Mutating a nanobody against a Bradyrhizobium DUF3617 family protein

Target, a DUF3617 family protein from Bradyrhizobium: MPRTTWRSGGVALLGAVALSLSHTPPLSAMEILGQAGVLGEWELTGHLTESAPGAPRQFSGPLKMKHVGICTQDGPDERAGEIKLQITGADSQVTAELVLDGAPCTYSARKTRNYEGTLSCEGRAPVPLLVWLK

Starting nanobody (VHH): QWQLVESGGGLVQAGGSLRLSCTASGFTFSTASMGWYRQTAGNEREWVAAIFKGGSIFYADSVKGRFTISRDNAKNTVYLQMNSLKPEDTAVYYCAALGKDLRRGGRTTTYWGQGTPVTVSS

A model of the two together, with the target as the first chain:
Amino acid sequence: MPRTTWRSGGVALLGAVALSLSHTPPLSAMEILGQAGVLGEWELTGHLTESAPGAPRQFSGPLKMKHVGICTQDGPDERAGEIKLQITGADSQVTAELVLDGAPCTYSARKTRNYEGTLSCEGRAPVPLLVWLK
Amino acid sequence: QWQLVESGGGLVQAGGSLRLSCTASGFTFSTASMGWYRQTAGNEREWVAAIFKGGSIFYADSVKGRFTISRDNAKNTVYLQMNSLKPEDTAVYYCAALGKDLRRGGRTTTYWGQGTPVTVSS
């Protein structure tokens, strides 16, 4: 029965593993704000993250939709969604795939002062969507 | 008290033109988004054109190139110039606004006009 007292660097190895995790590059974040509907009555907000580091400018994340003209018994009419967004043409164009309250939607816009385009959702008439990216 | 008052509707032959006006009072017009909707019997209101408070303009595909929305903040008025009218443009046209209600502490509120009928005969 070989019994050896060894002081291993095992504690140091655990520290090295922790350092490896700390070197993971951070994903870029972006805030999206939107006004959807003919009067902009739906306020969209989201905190998006880059889908792949160093890839084309693609972002995704959850969305919140709030109807700014209606309050319910439990507060504003709020709904959930998600978005996958791609910025092209040196920031001049945006395309996106969304799911808003369970409905798949598409969006395409060109930038003037902001991104201006039409939101097309399954089962609904297209509506204006104005977008700011920060 | 806020009001939106439409005018300029009527009967016109296909290919003709009309200009609708909507004058607003009782809310802060210069910061309101303004729009035009239309409705035929038995259907939901369909949007036609919008001008957002920042100046962005949007049209429904069915009217793009034929209709023009504009606003005059000094007169608290939004306009809809309708050219090359078709029988399918026949509807009641409503002015709408999303703006702050001065009497409700600046809360954002949707305002509607009474509607102005437009009939386009073939």

The site centers on the target loop carrying Val38, Leu39 and Gly40, along with strand residues Glu116, Pro128 and Leu130. The binder meets Val38 with framework residues Tyr37 and Trp47 and with CDR2, which also covers the strands, while all three CDRs reach Leu39. Numbering is sequential along each chain and follows no antibody scheme. All structures and effects on binding are a model's predictions, presumably reasonable but not measured.

Step 1 mutates the binder's Ser33 to Met in CDR1, and predicted affinity decreases sharply. Serine rests against target Leu39, whereas the methionine variant has no reliable placement. The longer side chain may not fit beside the loop.

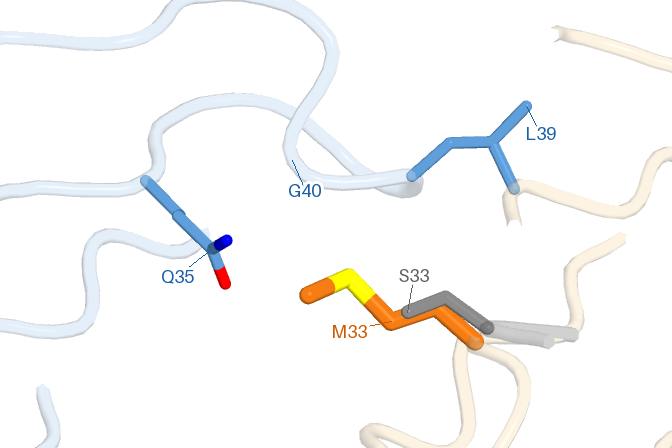
Ser33 to Met, with the old side chain in gray, the new one in orange, and target Gln35, Leu39 and Gly40 in blue. Each close-up shows one of several predicted models, with close polar atoms joined by dashes; the text goes by what most predictions agree on, which may be fewer bonds.

Step 2 pairs Gly35 to Met in CDR1 with Phe52 to Met in CDR2, and underperforms badly in silico. Gly35 only grazes target Leu39, but Phe52 lies against the target's Val38, Leu39, Gly40, Pro128 and Leu130. No convincing complex emerges, and either the added bulk or the lost ring could be responsible.

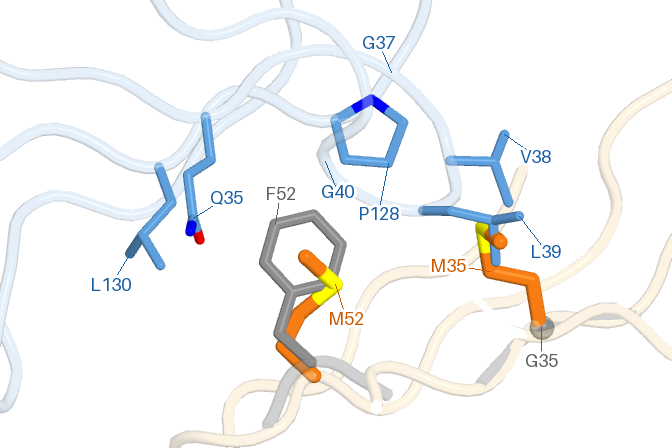
Gly35 to Met and Phe52 to Met, overlaid on the earlier pose near target Val38, Leu39, Pro128 and Leu130.

Step 3 changes Leu98 to Asn in CDR3, and predicted affinity increases. Leucine touches target Leu39, Glu41 and Val68. Asparagine keeps only Leu39 but hydrogen bonds to its backbone, suggesting that a compact amide suits this edge of the loop. Elsewhere, binder Phe52 trades target Val38 for Gln35, while binder Ser56 and Phe58 gain target Leu130 and Leu129, respectively. This variant becomes the current lead.

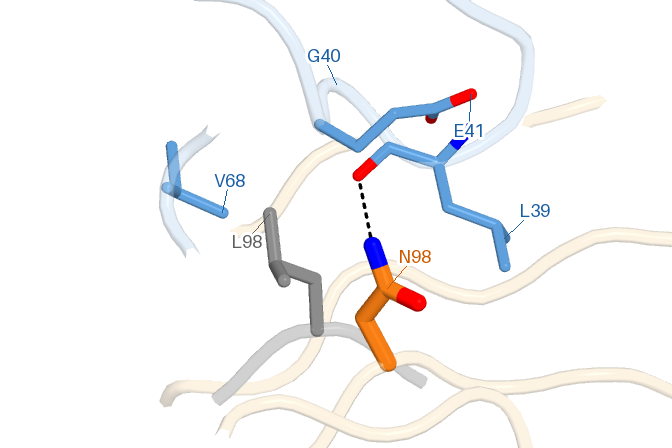
Leu98 to Asn, with target Leu39, Gly40, Glu41 and Val68.

Step 4 combines Gly35 to Arg with Phe52 to Tyr in the binder and is predicted to be severely damaging. In the current lead, Gly35 sits at the fringe of target Leu39, and Phe52 spans target Gln35, Gly40, Pro128 and Leu130. The variant cannot be placed with confidence. Burying a large charged group or a new hydroxyl could be costly, but the two effects are not separated.

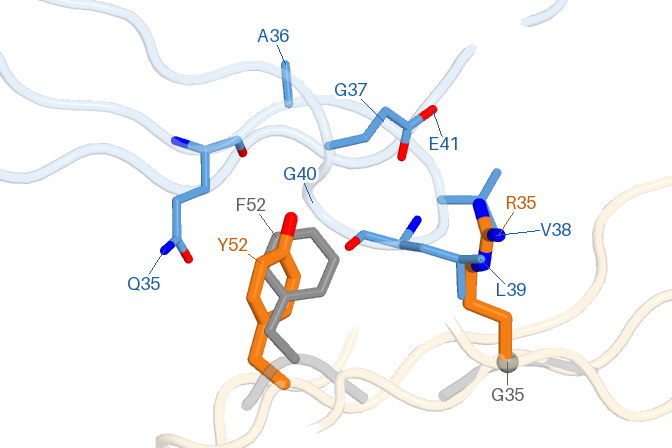
Gly35 to Arg and Phe52 to Tyr, overlaid on the earlier pose beside target Gln35 through Glu41.

Step 5, Ala50 to Trp in CDR2, underperforms the current lead in silico. Alanine contacts target Val38, while tryptophan meets target Pro104 in a different binding arrangement. The indole probably cannot fit where the methyl group sits.

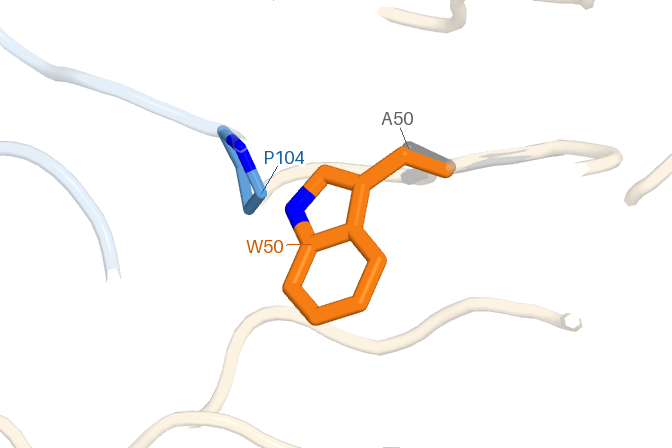
Ala50 to Trp near target Pro104, with the old binder overlaid on the new pose.

Step 6 mutates Ser33 to Ile in CDR1 and is predicted to destabilize the complex greatly. Serine's contact with target Leu39 gives way to an uncertain placement. A hydrophobic partner for leucine is chemically plausible, but as with methionine, space or polarity seems to matter more.

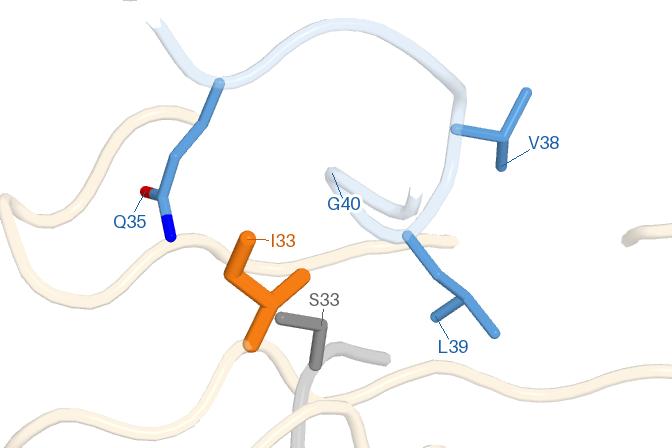
Ser33 to Ile, with target Gln35, Val38, Leu39 and Gly40.

Step 7 brings Ala50 to Met and Phe58 to Trp into CDR2, and predicted affinity falls steeply. Ala50 touches target Val38, and Phe58 covers target Glu116, Pro128, Leu129 and Leu130. With both enlarged, no dependable binding mode remains. Crowding at position 50 would agree with step 5, though the larger ring may also contribute.

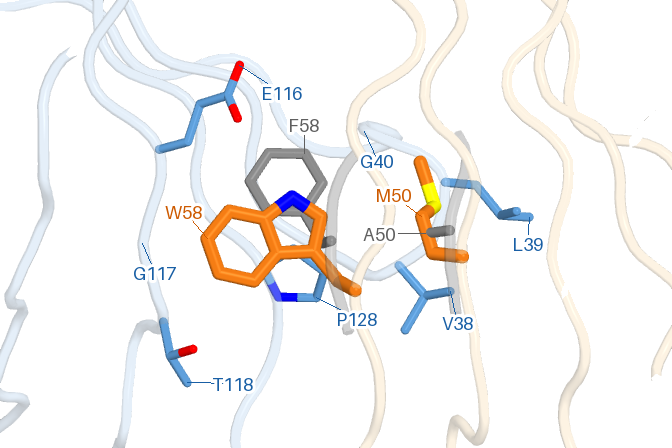
Ala50 to Met and Phe58 to Trp, with target residues including Val38, Glu116 and Pro128.

Step 8, Gly54 to Asp in CDR2, is predicted to be highly damaging. Glycine only brushes target Arg113 in the current lead. Aspartate could in principle form a salt bridge there, yet the variant finds no clear position on the target. The CDR2 turn may need glycine's backbone freedom.

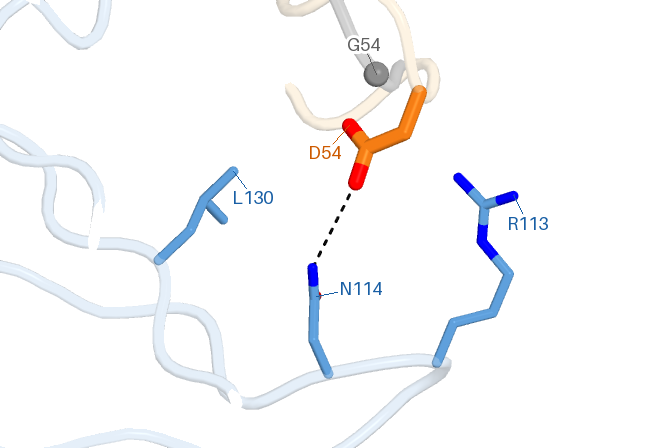
Gly54 to Asp, with target Arg113, Asn114 and Leu130.

Step 9 changes Asn98 to Tyr and Thr108 to Ile in CDR3, and underperforms by a wide margin in silico. Beforehand, Asn98 hydrogen bonds to the backbone of target Leu39 and Thr108 touches target Val68. Afterward, the geometry is too uncertain to assign contacts. Replacing the amide with a bulky ring is a possible cause, but isoleucine cannot be ruled out.

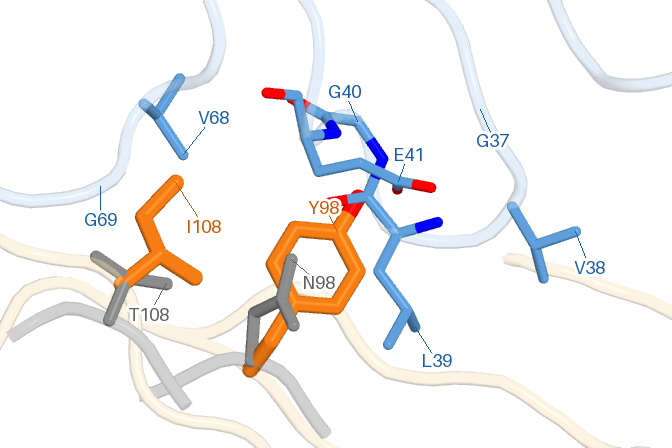
Asn98 to Tyr and Thr108 to Ile, overlaid on the earlier pose near target Leu39, Glu41, Val68 and Gly69.

Step 10 mutates Arg107 to Tyr in CDR3 and is predicted to be advantageous. Arginine makes marginal contact with target Ile70, and tyrosine has no consistent partner at this stage, so the contacts do not explain the gain. Tyr107 joins Asn98 in the current lead.

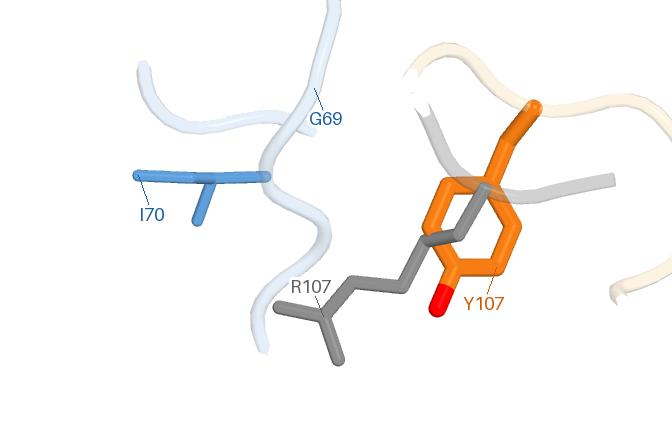
Arg107 to Tyr, with target Gly69 and Ile70.

Step 11 couples Ala96 to Thr with Ala97 to Tyr in CDR3, and predicted affinity decreases greatly. Position 96 still rests on target Leu39 and position 97 still skims it, while binder Ser56 loses target Leu130. These small differences hardly account for so large a drop. The added bulk may disturb the base of CDR3.

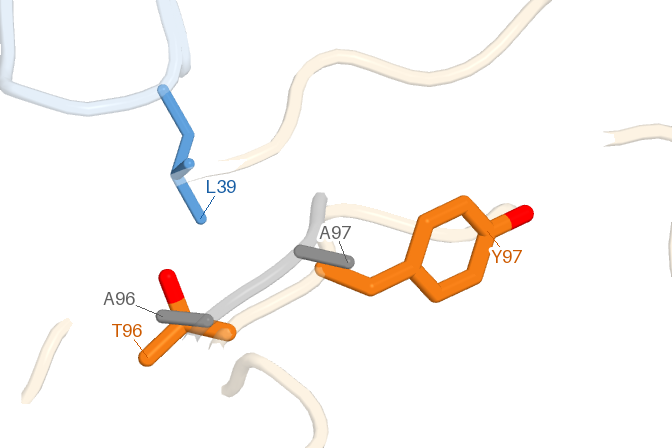
Ala96 to Thr and Ala97 to Tyr, with target Leu39.

Step 12, Phe52 to Gln in CDR2, is predicted to destabilize the complex severely. The phenyl ring links target Gln35 and Gly40 with Pro128 and Leu130, and glutamine yields no trustworthy arrangement. Here position 52 changes alone, which supports the inference that this patch needs a broad, nonpolar side chain.

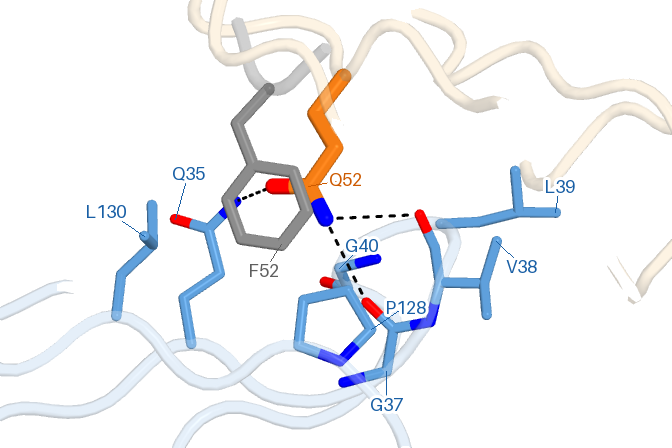
Phe52 to Gln, with target residues including Gln35, Gly40, Pro128 and Leu130.

Step 13 changes Ser33 to Thr in CDR1 and underperforms heavily in silico. Serine fits against target Leu39, but the threonine variant has no settled placement despite keeping the hydroxyl. Taken with methionine and isoleucine, this points to a size limit that even one extra methyl group exceeds.

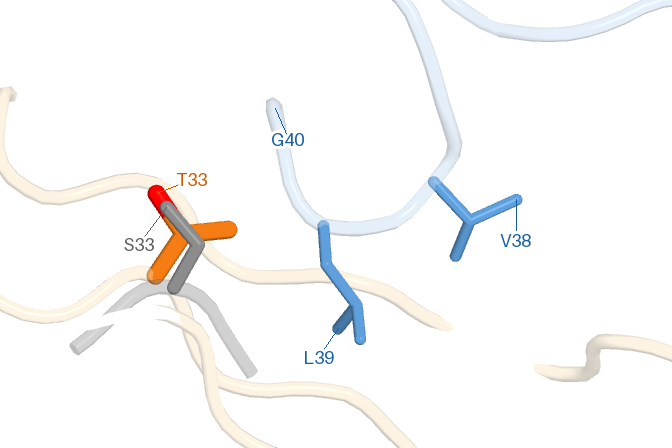
Ser33 to Thr, with target Val38, Leu39 and Gly40.

Step 14, Thr109 to Gln in CDR3, is predicted to be tolerated, with essentially no change. Neither residue consistently touches the target, which fits a neutral polar exchange outside the interface. The current lead keeps Thr109.

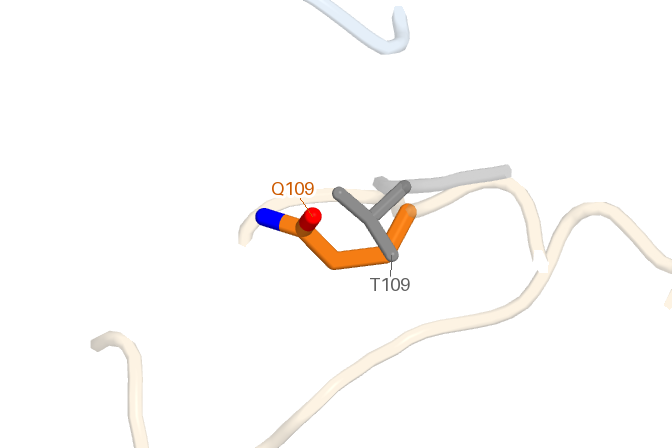
Thr109 to Gln, with no target residue close enough to be drawn.

Step 15 combines Ala32 to Ser in CDR1 with Ile57 to Thr in CDR2, and outperforms the current lead in silico. Neither position holds a lasting target contact before or after, so direct interactions offer no explanation. The more polar side chains might help position their binder neighbors Ser33, Ser56 and Phe58, but neither mutation can be credited alone. Both are carried forward.

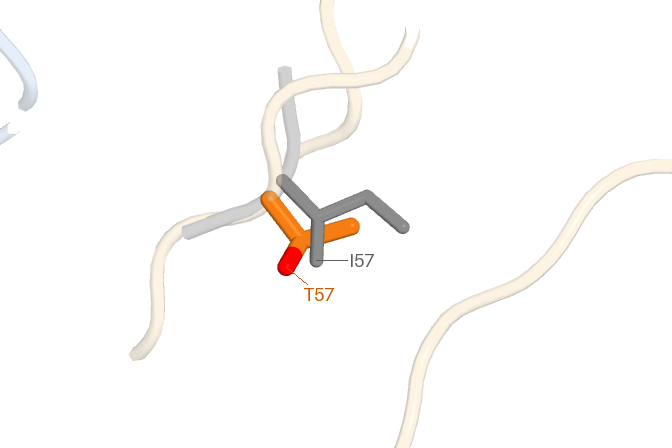
Ile57 to Thr, with no target residue near enough to appear.

Step 16 introduces Ala97 to Pro and Asn98 to Trp in CDR3, and predicted affinity drops sharply. In the current lead, Ala97 lightly touches target Leu39 and Asn98 lies against it, now without the hydrogen bond. The variant gives no credible complex. Proline could distort the backbone, and tryptophan could crowd the target loop.

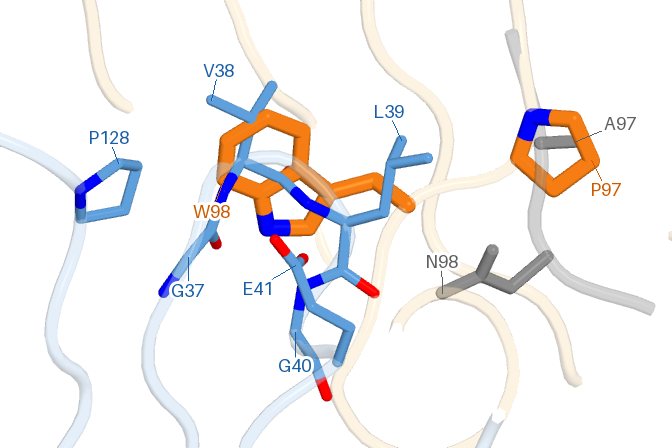
Ala97 to Pro and Asn98 to Trp, overlaid on the earlier pose near target Gly37 through Glu41 and Pro128.

Step 17 mutates Phe52 to Leu and Phe58 to Val in CDR2, a pair predicted to be very damaging. Both rings contact target Pro128 and Leu130, with Phe58 also reaching target Glu116, Gly117 and Leu129. Without them, the binder's position is unresolved. Smaller aliphatic groups may cover this surface too poorly, though the share of each mutation is unknown.

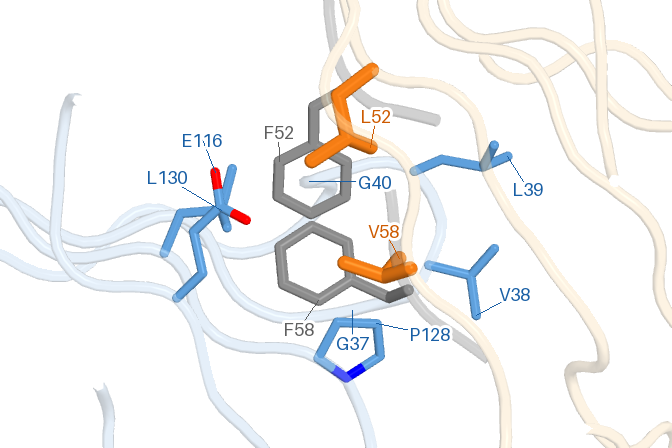
Phe52 to Leu and Phe58 to Val, with target residues including Gly40, Glu116, Pro128 and Leu130.

The best design overall carries Ala32 to Ser, Ile57 to Thr, Leu98 to Asn and Arg107 to Tyr. It far outperforms the starting nanobody in silico, and its interface is predicted with moderate confidence. In this model, binder Tyr107 contacts target Cys71, and binder Thr108 rests on target Gly69.

Final nanobody: QWQLVESGGGLVQAGGSLRLSCTASGFTFSTSSMGWYRQTAGNEREWVAAIFKGGSTFYADSVKGRFTISRDNAKNTVYLQMNSLKPEDTAVYYCAANGKDLRRGGYTTTYWGQGTPVTVSS

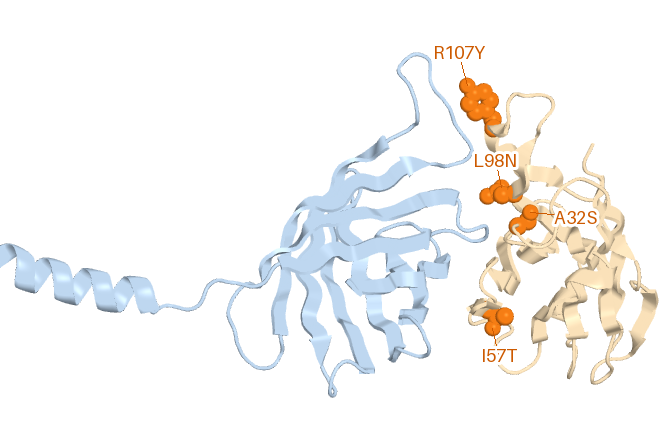
The whole final complex, with the target in pale blue, the binder in pale orange and the side chains that differ from the start as orange spheres.

For this target, the predictions favor a binder that lays aromatic rings over the strands and leaves room for the Val38 and Leu39 loop. The binder's Phe52 and Phe58 cover target Pro128 and Leu130, while its Tyr37 and Trp47 meet target Val38. Hydrogen bonds run from binder Trp47 to the backbone of target Pro126 and from binder Ser56 to target Glu116, although positions 37, 47 and 56 are untested by mutation.

Around the target loop, the favored binder residues are compact: Ala50 against Val38, and Ser33, Ala96 and the polar Asn98 against Leu39. The predictions also favor keeping the binder's Gly54, with Tyr107 at the rim and the Ser32 and Thr57 pair just outside the interface. They argue against enlarging binder positions 33 or 50, putting aspartate at 54, or exchanging the ring at 52 for a flexible polar chain. On the weaker evidence of paired mutations, they also disfavor replacing Phe58 or adding bulk at 35 and 96 through 98.